# Designing a minibinder for a Spy/CpxP family chaperone

Our target is a Spy/CpxP family protein refolding chaperone from Neisseriaceae.

Target sequence: MKPNRLTRLLAATALCAGFSAATQASPLTSRLDDFHPNCDIRKLSLTKEQHTEMRIIRDEYKKTLDSAAKKTDRTSRQRRREIVKILSEEPFNHENARNYISGRYLASIDFAVEEMQVQHRIYQLLTPGQRRQWLNACLK

Starting binder: MAKEFVRSIMDNMSKEEKKSHLMFMFIMFFYESDESSDAVEKELDKFSSEDLEELFEEALEDFSR

Backbone model:
């Protein structure tokens, strides 16, 4: 079975009126995966100029990944120290605890937005016909 | 070095979601390659969800330098 036909198989199963078949993955995880196109953009008959722009976007993506990884690493060390402070304080400081919990997710959220920006740049360089091909093949 | 980052973004992902991220990374990092993305995807199907996570981490470390 080819990968593109898997998407059509899922559409066919939606006709089964079954209530329980929808939960193979968590709803949040499935929605995020639906946004991340995994199709090979090199197959869209890009012009030489579009290839040049893609190479620039590639370099931005590499920087985005490296920066996000470094931020996450530094934040983790800082958060370890903050845990001990929160547990030690009298009385319990709800604001410090909230800031700690929010901080665990901020780097991941910021990276997701930055990745979306990379994908936006890819979309913007495509012609309307290429955009249709990319989205039809890649988004679920 | 990339371990905490990969864990933070992939902890709640399905195997298919991890595979999707690896495919995008392959397309971007190996943009100049003649390697077929369909062939790469078929190879990734052989990996477990845990192995896909480790592969993503290894690729980040290898290609960030």
């Amino acid at each position: 079975m080819k990968p593109n036909r898997l998407t059509r198989l899922l559409a066919a199963t939606a006709l089964c009126a079954g209530f329980s078949a929808a939960t193979q993955a968590s709803p949040l995880t499935s929605r995020l995966d639906d946004f991340h196109p995994n199709c090979d953009i090199r197959k869209l008959s890009l012009t030489k100029e579009q290839h040049t722009e893609m190479r620039i976007i590639r370099d931005e993506y590499k920087k985005t990944l490296d920066s996000a990884a470094k931020k996450t690493d530094r934040t983790s060390r800082q958060r370890r120290r903050e845990i001990v402070k929160i547990l030690s304080e009298e009385p319990f400081n709800h604001e410090n605890a909230r800031n700690y919990i929010s901080g665990r997710y901020l780097a991941s959220i910021d990276f997701a937005v930055e990745e979306m920006q990379v994908q936006h740049r890819i979309y913007q360089l495509l012609t309307p016909g290429q955009r249709r091909q990319w989205l039809n093949a890649c988004l679920k | 070095m990339a371990k905490e980052f990969v864990r933070s973004i992939m902890d709640n992902m399905s195997k298919e979601e991890k595979k999707s991220h690896l495919m995008f990374m392959f397309i971007m990092f190996f943009y100049e390659s003649d390697e077929s993305s369909d062939a790469v995807e078929k190879e990734l199907d052989k990996f477990s969800s845990e192995d896909l996570e480790e592969l993503f981490e290894e690729a980040l470390e290898d290609f960030s330098r």

Nothing here is measured at the bench: every structure and every effect on binding is a computed prediction.

## M13H/S20Y/F24N/D38A

Set against the starting design, our first baseline, this candidate is predicted to bind more weakly. The binder's Phe24 rests against the target's Tyr61, Val118 and Ile122, and a small, polar asparagine gives up that patch. Ala38 loses the salt bridge to target Lys43. His13 gains a hydrogen bond to target Ser108 and Tyr20 meets target Leu32, apparently without compensating. We keep the baseline.

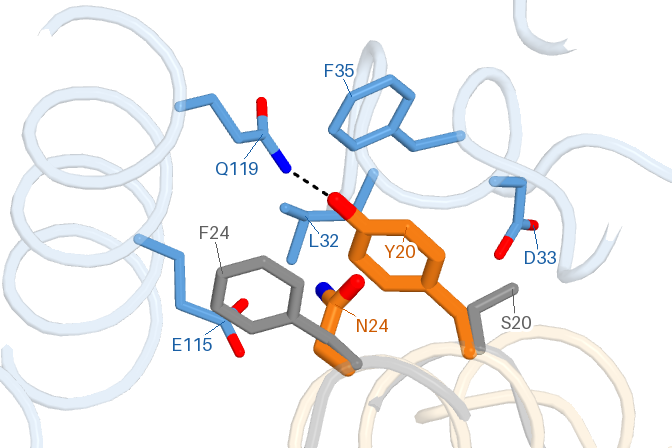
F24N and S20Y near target Leu32, Glu115 and Gln119, with the old binder laid onto the new pose; old side chains are gray, new ones orange and target residues blue. Only one of the repeated predictions is pictured each time, with dashes for its possible hydrogen bonds; the discussion ignores those that don't recur across predictions.

## K19L

The predicted consequence of K19L for complex formation is essentially none. Neither lysine nor leucine at this binder position holds a steady contact with the target, which probably explains the indifference. The baseline stays.

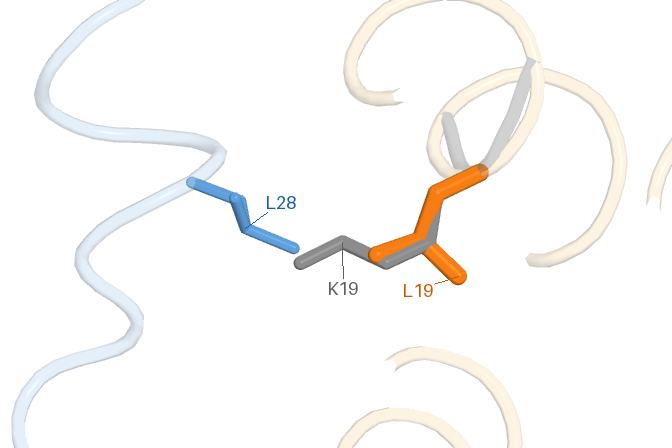
K19L and target Leu28, with the old binder laid onto the new pose.

## E32D

For E32D, the model expects binding to rise. Both acids, in the binder's loop after helix 2, lie against target Arg55 and form salt bridges with it and with Arg58. A shorter side chain may hold the charge with less flexibility, but the contacts themselves don't explain the gain. This becomes our baseline.

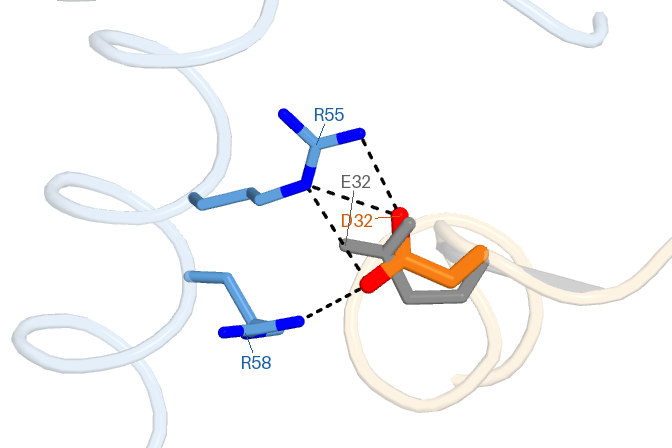
E32D beside target Arg55 and Arg58, with the old binder laid onto the new pose.

## F29L/D62A

This pair leaves predicted binding about where it was. The binder's Leu29 covers the same target residues as phenylalanine, Tyr61, Lys62 and Leu65, so the ring seems dispensable. Ala62 drops a hydrogen bond to target Asn4, and the pose shifts. We carry neither substitution forward.

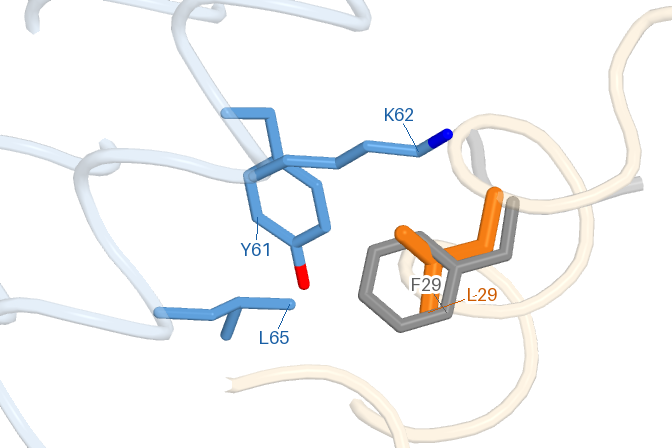
F29L beside target Tyr61, Lys62 and Leu65.

## F24M/D51E

Compared with the baseline, F24M/D51E is an equivalent binder in the prediction. The binder's Met24 retains target Tyr61 and Val118 while letting go of Gln119 and Ile122, so a flexible hydrophobe may be enough here. Binder position 51 loses only a marginal contact with target Arg5. The baseline stands.

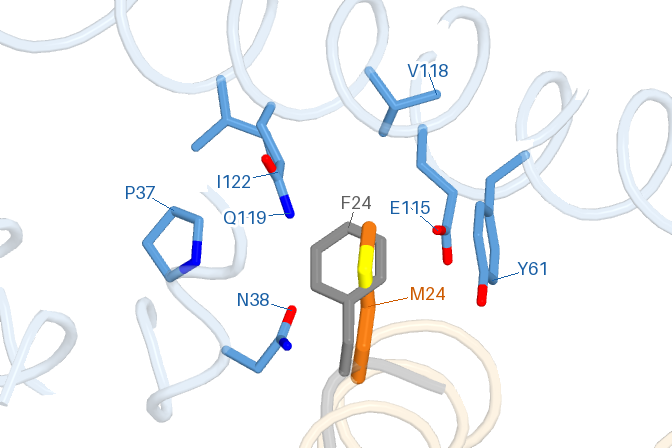
F24M among target Tyr61, Val118, Gln119 and Ile122.

## H21W/F24Y/E35Y/E54D

The computed effect of these substitutions is a loss of binding. The binder's Trp21 reaches target Phe111 but lacks histidine's hydrogen bonds to His36 and Glu115. Tyr24 leaves target Val118 and Ile122, perhaps because its hydroxyl suits them poorly. Tyr35 forfeits a hydrogen bond to target Thr13, and the shorter Asp54 loses the salt bridge to target Arg5. We cannot single out a cause, and we keep the baseline.

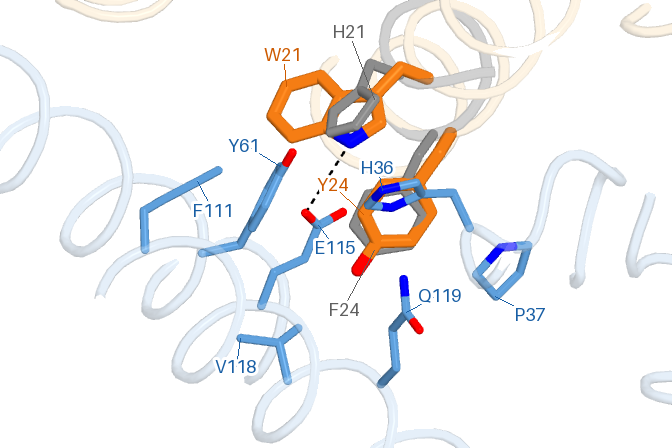
F24Y and H21W near target His36, Tyr61, Phe111 and Glu115.

## S8I/I9A

Here the model expects binding to fall. Ile9, on the binder's first helix, sits against target Ser108 and Phe111, whereas alanine only grazes Ser108. Ile8 trades a backbone hydrogen bond with Ser108 for contact with target Tyr105. Lost hydrophobic bulk at position 9 is a plausible cause, though it isn't tested alone. Both substitutions are dropped.

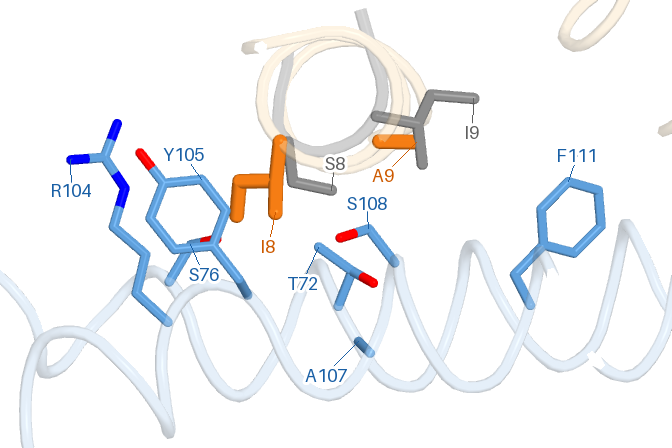
S8I and I9A near target Tyr105, Ser108 and Phe111.

## S37W/E41Y/A59Y/S64Y

These aromatics leave the binder about equally good, by prediction. Trp37 lies on target Asp40 as serine did, while Tyr41, Tyr59 and Tyr64 firm up faint contacts with target Asn38, Leu6 and Asp66. Elsewhere, the binder's Phe30 loses its backbone hydrogen bond to target Arg42, so gains and losses may cancel. The baseline is unchanged.

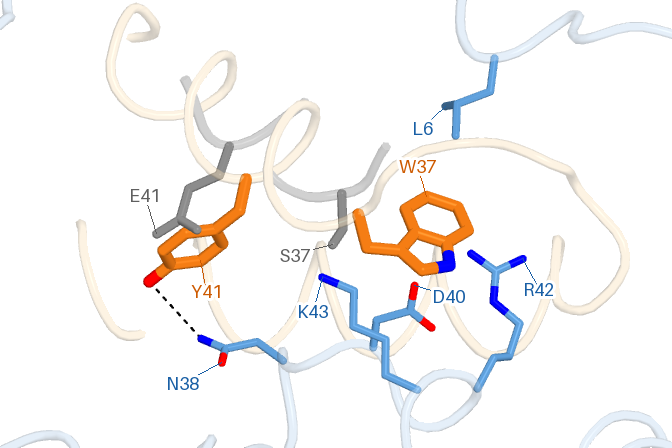
S37W and E41Y near target Asn38 and Asp40.

## E4K/S8E/E35F/S64L

Against the baseline, this candidate is a stronger predicted binder. On the binder's first helix, Lys4 forms a salt bridge with target Asp73, although it also approaches the like-charged Arg80. Glu8 exchanges the backbone bond to target Ser108 for contact with Thr72 and a salt bridge to Arg79. Phe35 leaves target Leu10 and Thr13 to lie along Arg42, keeping its backbone hydrogen bond there, and Leu64 settles against target Asp66. Better charge pairing may contribute, but the credit belongs to the set, which becomes the baseline.

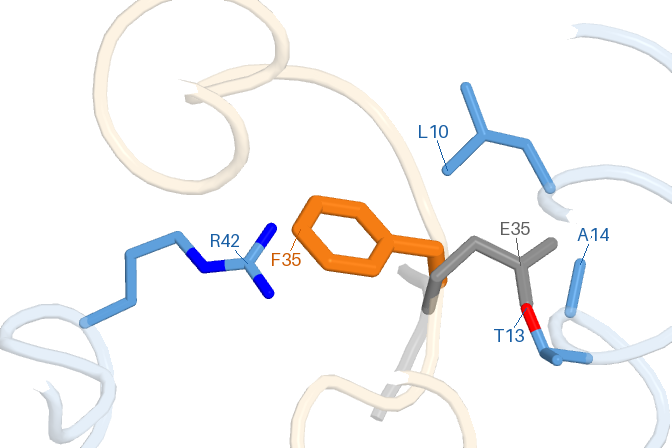
E35F near target Leu10, Thr13 and Arg42.

## E54M

The modelled consequence of E54M is no real difference. The binder's Met54 replaces a salt bridge to target Arg5 with simple packing. Meanwhile the binder's Asp51 pairs with that arginine, which may cover the loss. We keep glutamate.

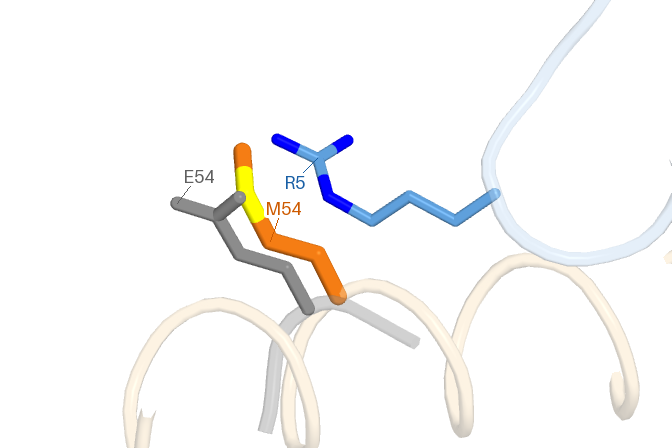
E54M beside target Arg5.

## E16L/F29L/S33A/V40I

For this set, binding is expected to hold. This time the binder's Leu29 has no steady contact, but its Phe63 picks up target Arg58 and Lys62. Ala33 preserves the hydrogen bond to target Arg42, as a backbone interaction allows. Ile40 loses target Thr13, and Leu16 only brushes target Thr29 and Ser30. The baseline stays.

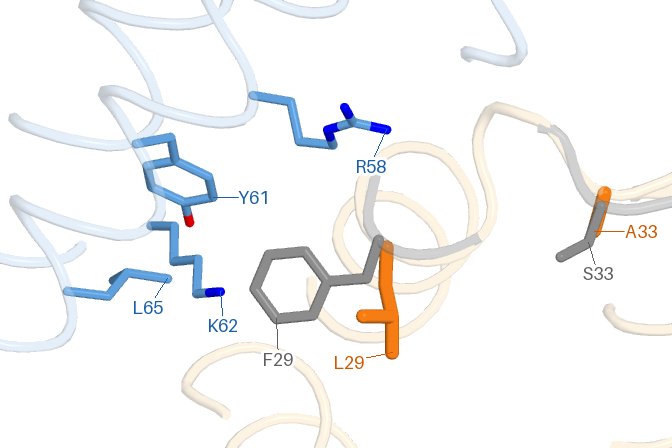
F29L and S33A, with target Arg58, Tyr61, Lys62 and Leu65.

## L55Q

L55Q leaves predicted affinity roughly unchanged. Leucine on the binder's fourth helix touches target Leu6, and the polar glutamine has no lasting partner. That hydrophobic contact therefore seems to matter little by itself. We keep the baseline.

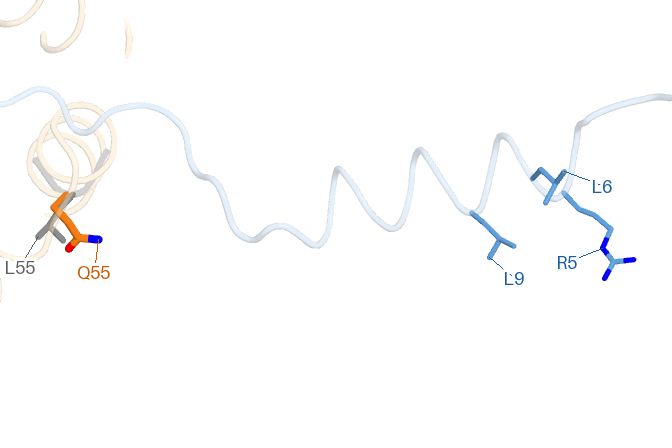
L55Q near target Arg5, Leu6 and Leu9.

## I9P/I27Y/A39Q/E43Q

Beside the baseline, this candidate is predicted to be a far weaker binder. The binder's Pro9 gives up packing with target Ala107, Ser108 and Phe111, leaving a backbone hydrogen bond to Ser108. Proline may also distort the helix: the pose shifts, and binder Lys4 loses target Asp73. Gln39 loses target Thr13 and Cys16, and Gln43 loses target Leu9. Tyr27 adds hydrogen bonds to the target backbone at Asn38 and Asp40, evidently not enough. We discard the set.

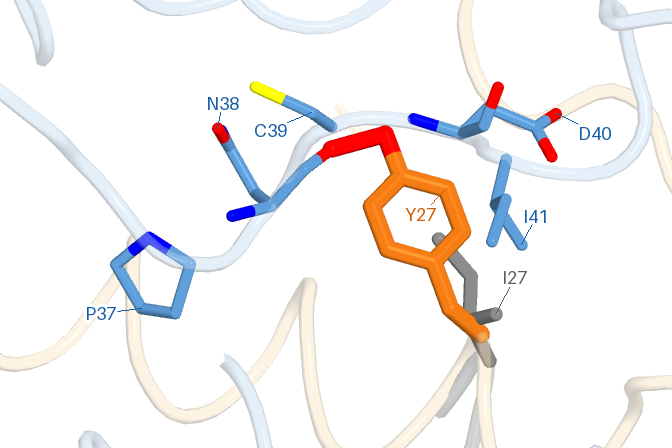
I27Y beside target Asn38, Cys39 and Asp40.

## M13P/E17A/D34E/L60E

The predicted result for complex formation is a large loss. The binder's Pro13 abandons methionine's contact with target Phe111, and Glu60 puts a charge where leucine met target Leu65. Ala17 removes a likely repulsion from target Asp34, while the binder's Glu34 loses only a faint contact. The pose shifts, and binder Phe5 leaves target Leu65 and Ala68. Disrupted hydrophobic packing is the likeliest explanation, and the baseline stands.

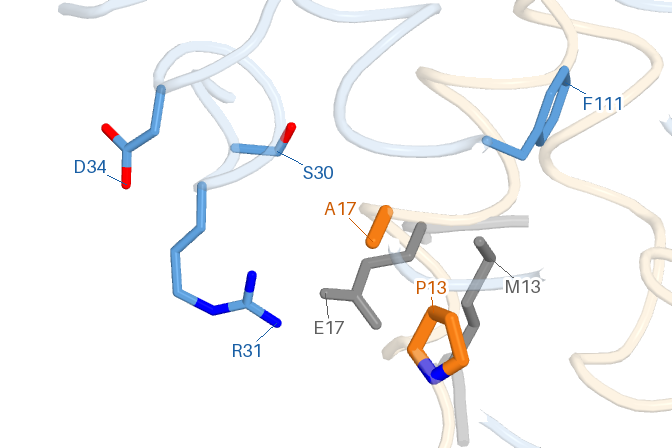
E17A and M13P near target Asp34 and Phe111.

## E17Q/F26V

With E17Q/F26V, the model expects binding to stay level. The binder's Gln17 removes the like charge near target Asp34, with no net benefit in this pairing. Val26 keeps target Leu6 and exchanges Leu9 for Leu10, so a smaller hydrophobe seems adequate against these leucines. Neither substitution is retained.

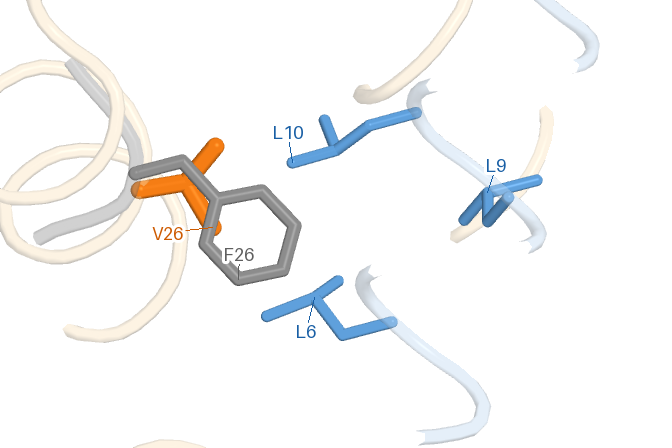
F26V beside target Leu6, Leu9 and Leu10.

## E54P/L60F

This pair leaves the binder weaker in the prediction. Its Phe60 keeps target Leu65 and adds Ala69, while Pro54 loses the salt bridge to target Arg5. Since methionine gave up that bridge harmlessly, I would suspect proline's strain on the fourth helix, though the bulkier Phe60 could contribute. We keep the baseline.

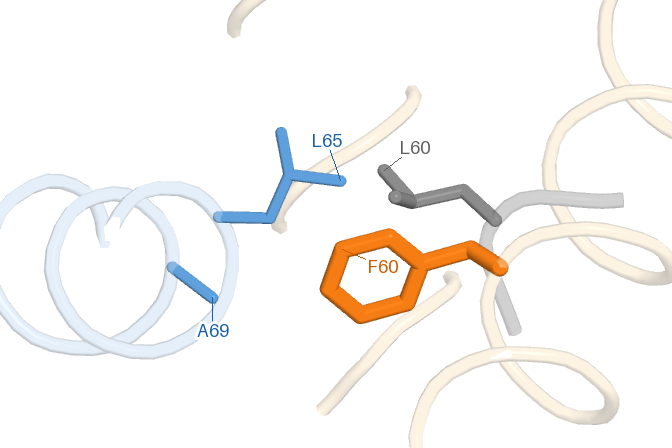
L60F beside target Leu65 and Ala69.

## Y31E/V40F

Set against the baseline, Y31E/V40F is predicted to bind less well. The binder's Tyr31 nestles among target Arg42, His51, Met54 and Arg55, with a hydrogen bond to His51 and a backbone one to Arg42. Glutamate trades all this for contact and a salt bridge with target Arg58. Phe40 keeps target Thr13 and adds Leu9, so the missing tyrosine is the likelier cause. The baseline stays.

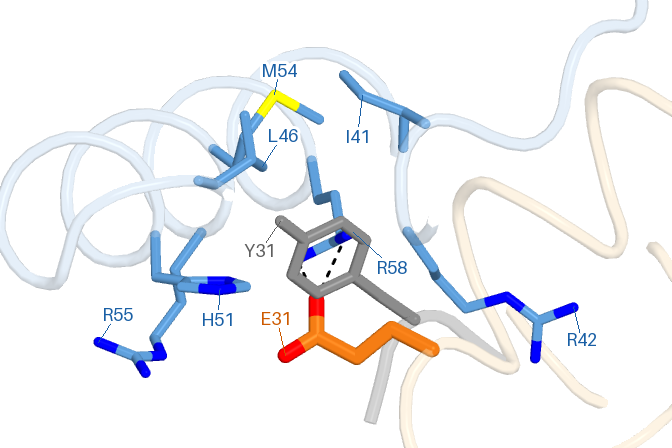
Y31E among target Arg42, His51, Met54, Arg55 and Arg58.

## F29A/E41F

The computed consequence of this pair is a gain in binding. The binder's Ala29 gives up the ring's contacts with target Tyr61, Lys62 and Leu65, but its backbone now hydrogen-bonds to target Arg58, as does that of binder Met28. Binder Tyr31 also reaches Arg58. Phe41, like the glutamate before it, only skims target Asn38. Removing bulk may let the arginine approach the backbone, although no candidate isolates that effect. We adopt both substitutions.

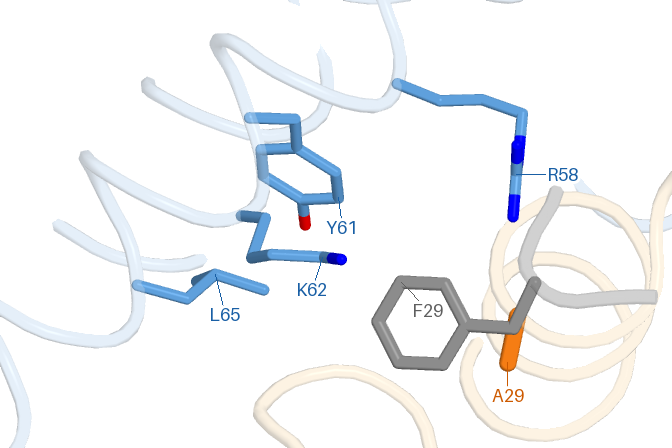
F29A near target Arg58, Tyr61, Lys62 and Leu65.

## M10F/S20R

For M10F/S20R, the model expects binding to hold. The binder's Arg20, replacing a serine that grazed target Pro37, forms a salt bridge with target Asp33 and leans on target Phe35. Binder Phe10 gains only a glancing contact with target Phe111, while binder Met13 loses that residue and Ile9 loses target Ala107 and Ser108. These changes may offset one another, and the baseline stands.

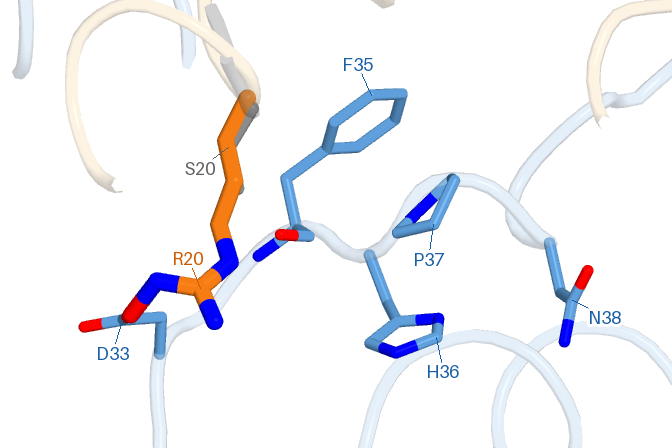
S20R near target Asp33, Phe35 and Pro37.

## What this target wants from a binder

Our best design carries E4K/S8E/F29A/E32D/E35F/E41F/S64L. It is predicted to bind far better than the starting design, with a confidently modelled interface.

Final binder: MAKKFVREIMDNMSKEEKKSHLMFMFIMAFYDSDFSSDAVFKELDKFSSEDLEELFEEALEDFLR

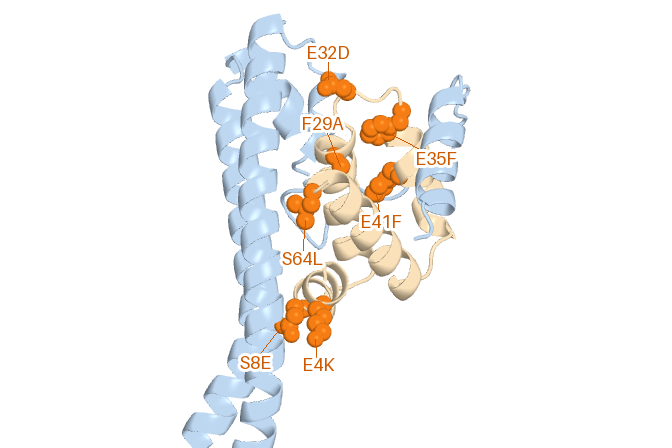
The final complex, with the target pale blue, the binder pale orange and side chains that differ from the start as orange spheres.

The predictions favor hydrophobic side chains along the target's helices. The binder's Phe5 and Leu60 meet target Leu65, its Ile9 and Met13 meet target Phe111, and its Phe24 meets target Val118 and Ile122. Methionine appears tolerable at position 24, as does valine at position 26, which faces the target's N-terminal leucines.

Around the binder's central loop, they favor tyrosine at 31 to engage target His51, aspartate at 32 for target Arg55, and backbone hydrogen bonds from 33 and 35 to target Arg42. Alanine at 29, tested only with Phe41, accompanies backbone bonds to target Arg58. Acids at binder positions 8 and 38 complement target Arg79 and Lys43, though neither is tested alone. The Lys4 bridge to target Asp73 does not persist in the final model.

The predictions argue against proline at binder positions 9, 13 and 54, against shrinking Ile9, and against polar or charged replacements for Phe24, Tyr31 and Leu60, though each warning comes from combined substitutions. They also give little reason to add bulk just to make more contacts: the candidate richest in new aromatics gains nothing.